Reading the interface between a nanobody and an SCP2 domain protein

The target is an SCP2 domain-containing protein from Coprococcus eutactus, possibly just one domain of it. Nothing here is measured: every structure is computed, and every effect on binding is a judgment of the modelled interface.

Target sequence: MTYSECADHIGGILGKIDWSDTEDCSLQFNIIGSDNGVFYIIIRDHEADIKVIGSGESGETEKYGDSYEKTYGHTYNVKIVVTAPVLSRLLMKVIDPIYAYTTGKFKMMGEVALGRKVLIKLCDVCDTKSI

Starting nanobody: QVQLQESGGGLVQAGGSLRLSCAKSGRTEIILRMGWFRQAPGKEREFVAAISRSGDRTNYADSVKGRFTILRDKGMNTAYLQMNSLEPEDTAVYYCAASQWAFYGLENFEFWGQGTQVTVSS

Residues are numbered sequentially along each chain, without an antibody numbering scheme.

The starting design sits across a target helix and a neighboring strand. In the binder's CDR3, Q100 and A102 pair their backbones with target V52 and I50, much as strands do in a sheet. Binder W101 lies against target I42, D49, I50, K51 and H74, while the backbone from A102 to Y104 hydrogen-bonds to target D49. From CDR1, I30 and L32 cover target V52, and R27 forms a salt bridge with target E57. From CDR2, R53 and S54 meet D8 on the target helix. All changes are in the binder, and each mutant is built on and compared with the running best, initially this design.

1. Q100D is predicted to be very damaging. The CDR3 glutamine rests against target K51 and hydrogen-bonds to the backbone of V52 through both its main chain and its side chain. With aspartate, no reliable binding pose emerges. Aspartate is shorter and normally cannot donate a side-chain hydrogen bond, so it probably cannot replace the amide, even with a positive lysine nearby.

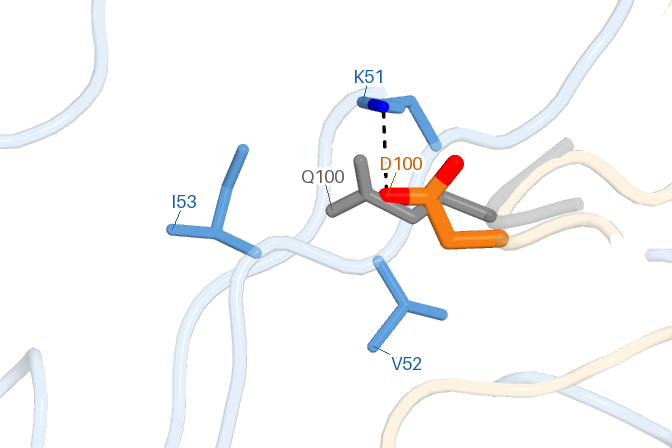
Q100D is shown beside target K51, V52 and I53, with the old side chain gray, the new one orange and target residues blue. Each close-up shows one of several predicted models, with close polar atoms joined by dashes; the text goes by what most predictions agree on, which may be fewer bonds.

2. E29R ranks lower. This CDR1 position is peripheral: glutamate grazes target S4, V52, G54 and S55, and arginine only grazes I53. Elsewhere, binder R53 trades target D8 for S4, and binder R57 gains a salt bridge with D8. These contacts do not clearly explain the decline.

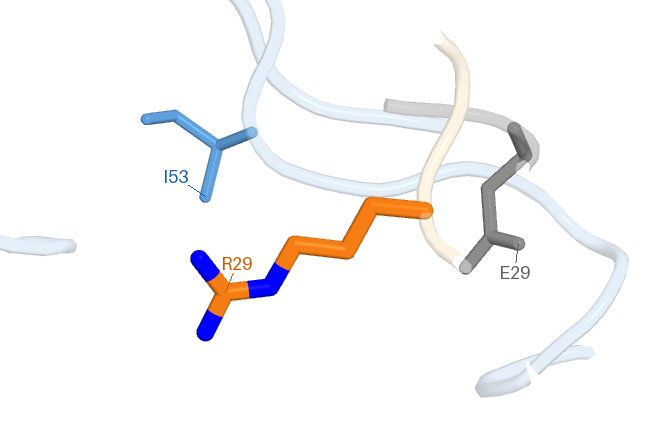
E29R is shown near target I53, with the old binder laid onto the new pose.

3. L32N is expected to be a much weaker binder. The CDR1 leucine spans helix and strand, touching target D8, I50 and V52, whereas the asparagine mutant has no dependable pose. Asparagine is similar in size but polar, so the likely problem is the loss of a hydrophobic partner for I50 and V52.

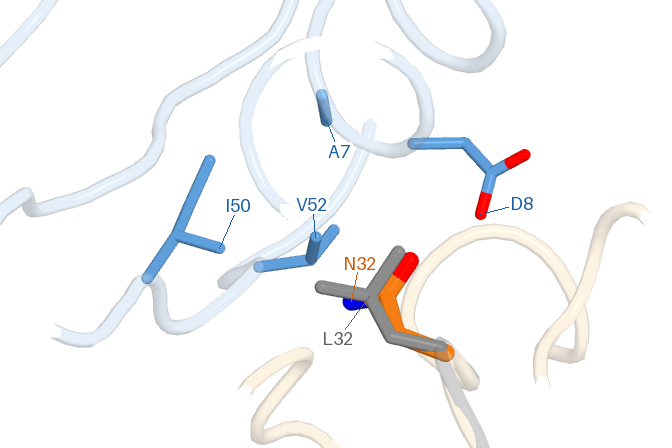
L32N is shown with target A7, D8, I50 and V52, the mutant laid onto the earlier design's pose.

4. R53W with F103K is predicted to bind better. In CDR2, arginine lies against target D8, while the broad tryptophan ring covers S4, E5 and D8. In CDR3, lysine gives up phenylalanine's contact with target G11, keeps those with D49 and adds a hydrogen bond to the backbone of A48. Binder R57 also engages target D8 and G12, while I30 leaves target V52 and Y104 loses its bond to D49. This mutant alone cannot divide the credit. Both changes enter the running best.

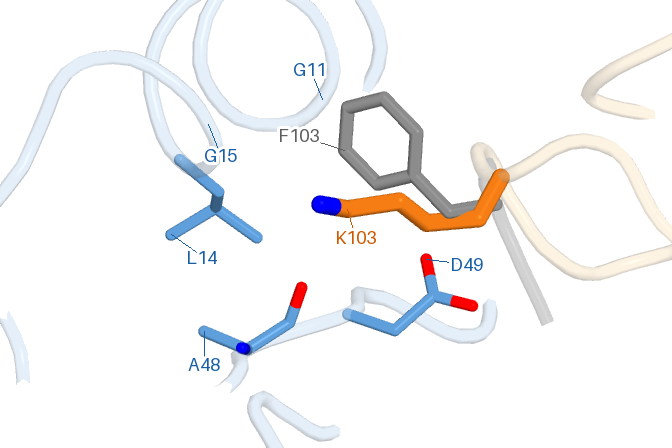
F103K is shown with target G11, A48 and D49.

5. I31S with R57K ranks far lower. CDR1 position 31 touches the target strand only lightly with either residue. In CDR2, arginine forms a salt bridge with target D8, hydrogen-bonds to its backbone and lies against G12, but lysine merely brushes D8. The pose shifts, and binder L32 loses target A7 and V52. Lysine keeps the charge but lacks arginine's flat, multiply bonding tip, which may matter, although I31S could also contribute.

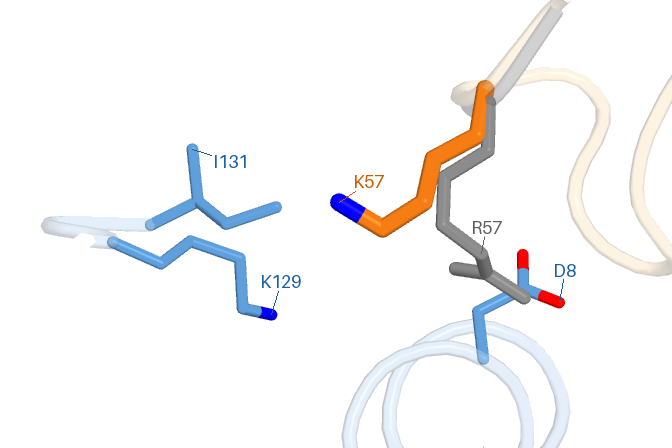
R57K is shown with target D8, K129 and I131, the old binder laid onto the new pose.

6. Q100N with K103R is predicted to bind much worse. Arginine reproduces lysine's contacts with target A48 and D49. Asparagine keeps the backbone pairing with target V52 but loses the side-chain hydrogen bond, and binder I30 slips off target I53. Since aspartate is also short, glutamine's reach is a plausible requirement, though the paired changes leave this uncertain.

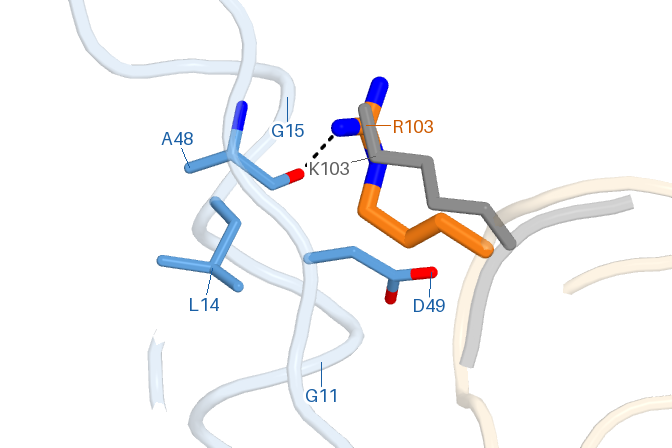
K103R is shown with target G11, A48 and D49.

7. I30N with R57K is expected to be a weaker binder. The CDR1 isoleucine rests on target I53, whereas asparagine only skims the strand. Lysine again loses arginine's bonds to target D8, leaving a faint contact with G12. The repetition casts suspicion on R57K, but the lost hydrophobic contact could matter too.

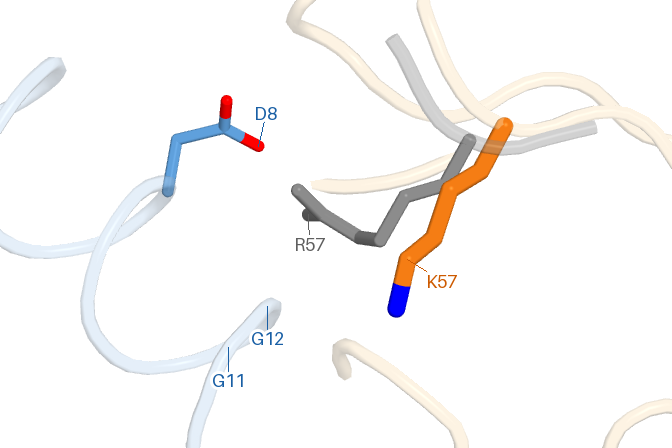
R57K is shown with target D8, G11 and G12.

8. K103F is predicted to be damaging. Phenylalanine regains target G11, and binder Y104 recovers its backbone bond to D49, but the hydrogen bond to the backbone of target A48 disappears. This reversal isolates position 103: with W53 present, lysine is favored, probably because a positive hydrogen-bond donor suits this acidic stretch.

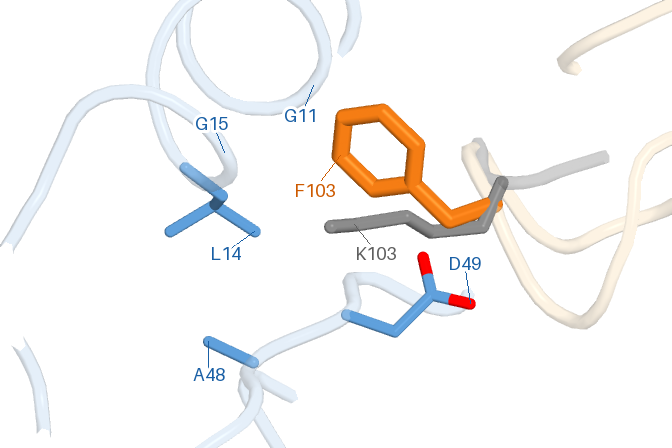
K103F is shown with target G11, A48 and D49.

9. W53G with R57S ranks lower. Glycine makes a backbone hydrogen bond to target D8 but has no side chain to cover S4 and E5. Serine makes no lasting contact where arginine held D8 and G12, and the pose shifts. CDR2 appears to benefit from large side chains against the helix, though their separate contributions are unknown.

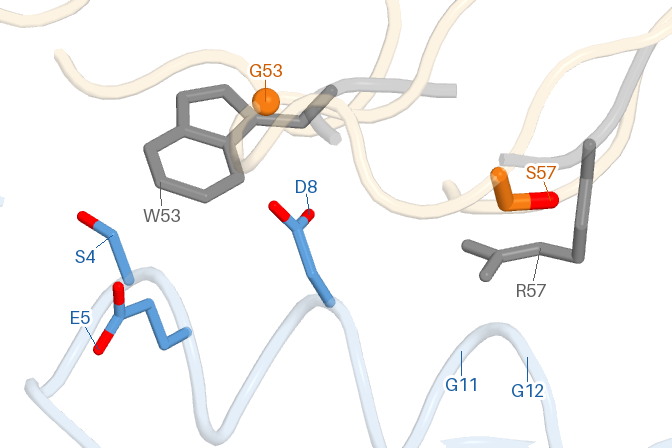
W53G and R57S are shown with target S4, E5, D8, G11 and G12.

10. L32F with S54D is predicted to be strongly damaging. In the running best, L32 nestles against target A7, D8 and V52, and S54 in CDR2 hydrogen-bonds to D8. The mutant yields no trustworthy pose. Aspartate may be repelled by D8, phenylalanine may crowd the junction of helix and strand, or both.

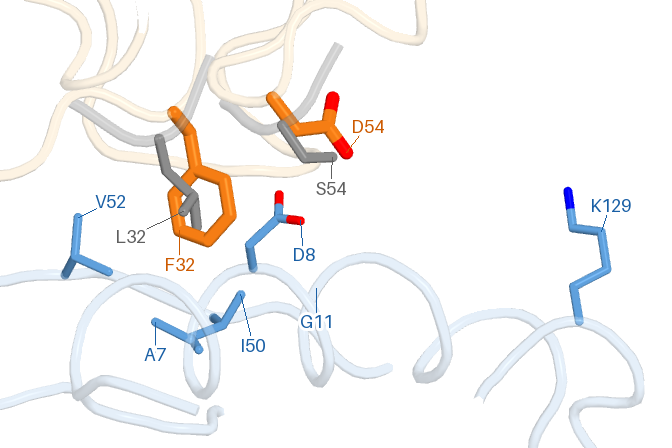
L32F and S54D are shown with target A7, D8, I50 and V52.

11. Y104L is predicted to be advantageous. Neither residue holds a steady target contact at this CDR3 position, so contacts do not explain the gain. An effect on loop shape is one possibility. L104 joins the running best.

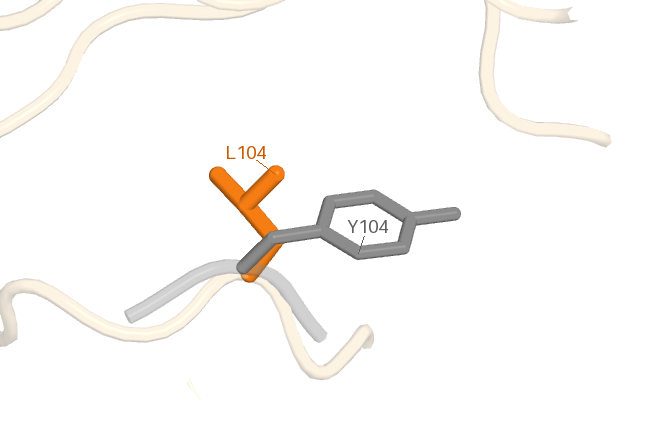
Y104L is shown, with no target residue close enough to draw.

12. K103F, now in the L104 background, is expected to be a far weaker binder. Here lysine forms a salt bridge with target E47 and lies against D49. Phenylalanine keeps only the backbone bond to D49, and binder W53 loses a backbone bond to target D8. The lost salt bridge may explain why the same change costs more than in mutant 8.

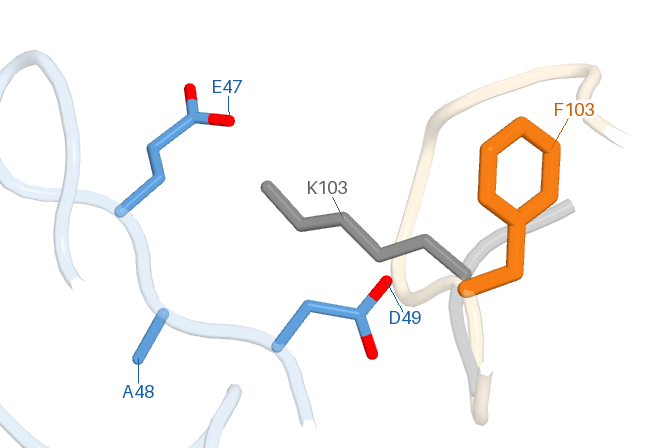
K103F is shown with target E47, A48 and D49.

13. I31V with G105I ranks higher. Neither position, in CDR1 and CDR3 respectively, has a persistent target contact before or after. Binder N108, however, gains a hydrogen bond to target D49. The effect seems indirect, perhaps through how the loops settle, and cannot be assigned to either change. Both are carried forward.

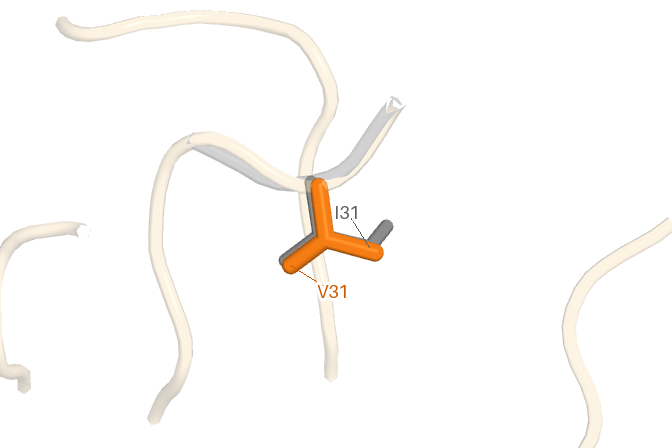
I31V is shown, with no target residue near enough to draw.

14. S54Y is predicted to be tolerated, ranking about level. Serine's hydrogen bond to target D8 gives way to a ring lying across S4, E5 and D8. Binder W53 meanwhile loses S4, E5 and its backbone bond to D8. The rings seem to compete for one patch, so gains and losses may cancel. The running best keeps serine.

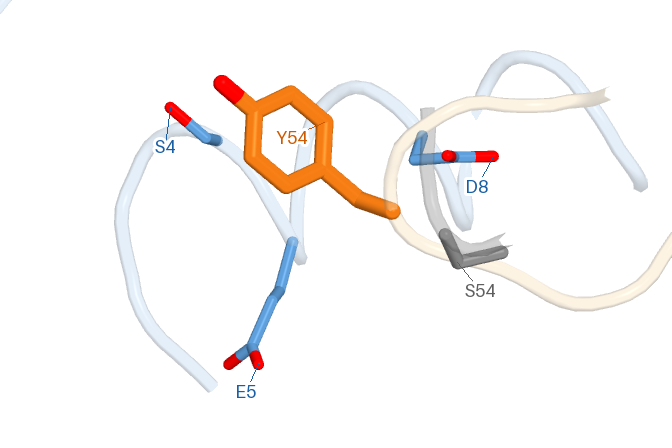
S54Y is shown with target S4, E5 and D8.

15. I30L with L32F is predicted to bind worse. Position 30 only brushes the target strand with either residue. Phenylalanine keeps leucine's contacts and adds target I50, but binder W53 loses target S4 and E5, and R27 loses a hydrogen bond to the backbone of target I53. The larger ring may displace its neighbors, although I30L could share responsibility. A pose survives here, hinting that S54D contributes to the result of mutant 10.

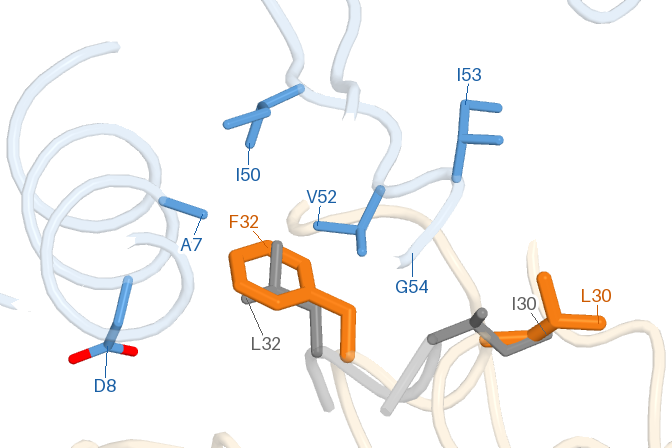
L32F and I30L are shown with target A7, D8, I50, V52 and I53.

16. W101Y ranks about the same. The smaller CDR3 ring keeps target D49 and K51 but gives up I42, I50 and H74. Tryptophan's wider footprint therefore seems dispensable, provided a ring still lies along the strand. The running best retains W101.

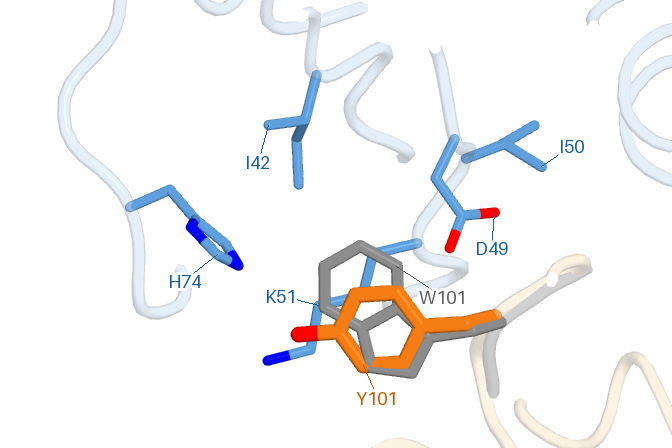
W101Y is shown with target I42, D49, I50, K51 and H74.

The overall best is mutant 13, which carries I31V, R53W, F103K, Y104L and G105I. It ranks far above the starting design, and its interface is predicted with confidence.

Final nanobody: QVQLQESGGGLVQAGGSLRLSCAKSGRTEIVLRMGWFRQAPGKEREFVAAISWSGDRTNYADSVKGRFTILRDKGMNTAYLQMNSLEPEDTAVYYCAASQWAKLILENFEFWGQGTQVTVSS

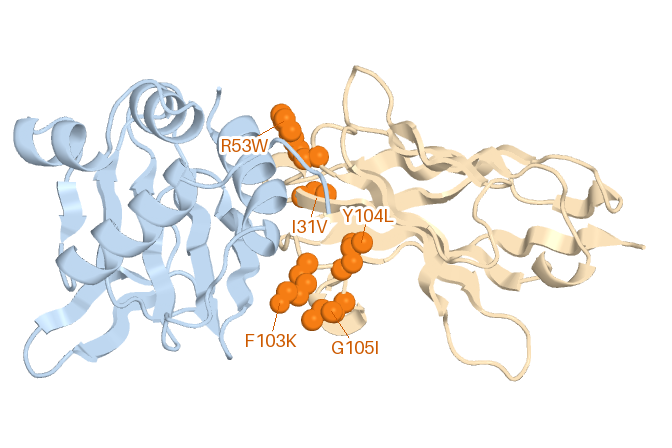
The whole final complex is shown with the target pale blue, the binder pale orange and side chains that differ from the start as orange spheres.

Along the target strand, the predictions favor backbone pairing from binder Q100 and A102, with glutamine's long amide reaching target V52. They favor tryptophan or tyrosine at binder position 101, lysine at 103 facing target E47 to D49, and a medium-sized hydrophobic residue, leucine, at 32 between strand and helix. Against the helix, they favor binder W53 across target S4, E5 and D8, with S54 and R57 bonding to D8, although W53 and R57 are never changed alone. Binder L104 and the V31 and I105 pair are favored without touching the target.

The clearest changes to avoid are aspartate at binder position 100, asparagine at 32 and phenylalanine at 103, followed by arginine at 29. Paired changes also counsel caution over asparagine at 100, phenylalanine at 32, an acid at 54 and replacing R57.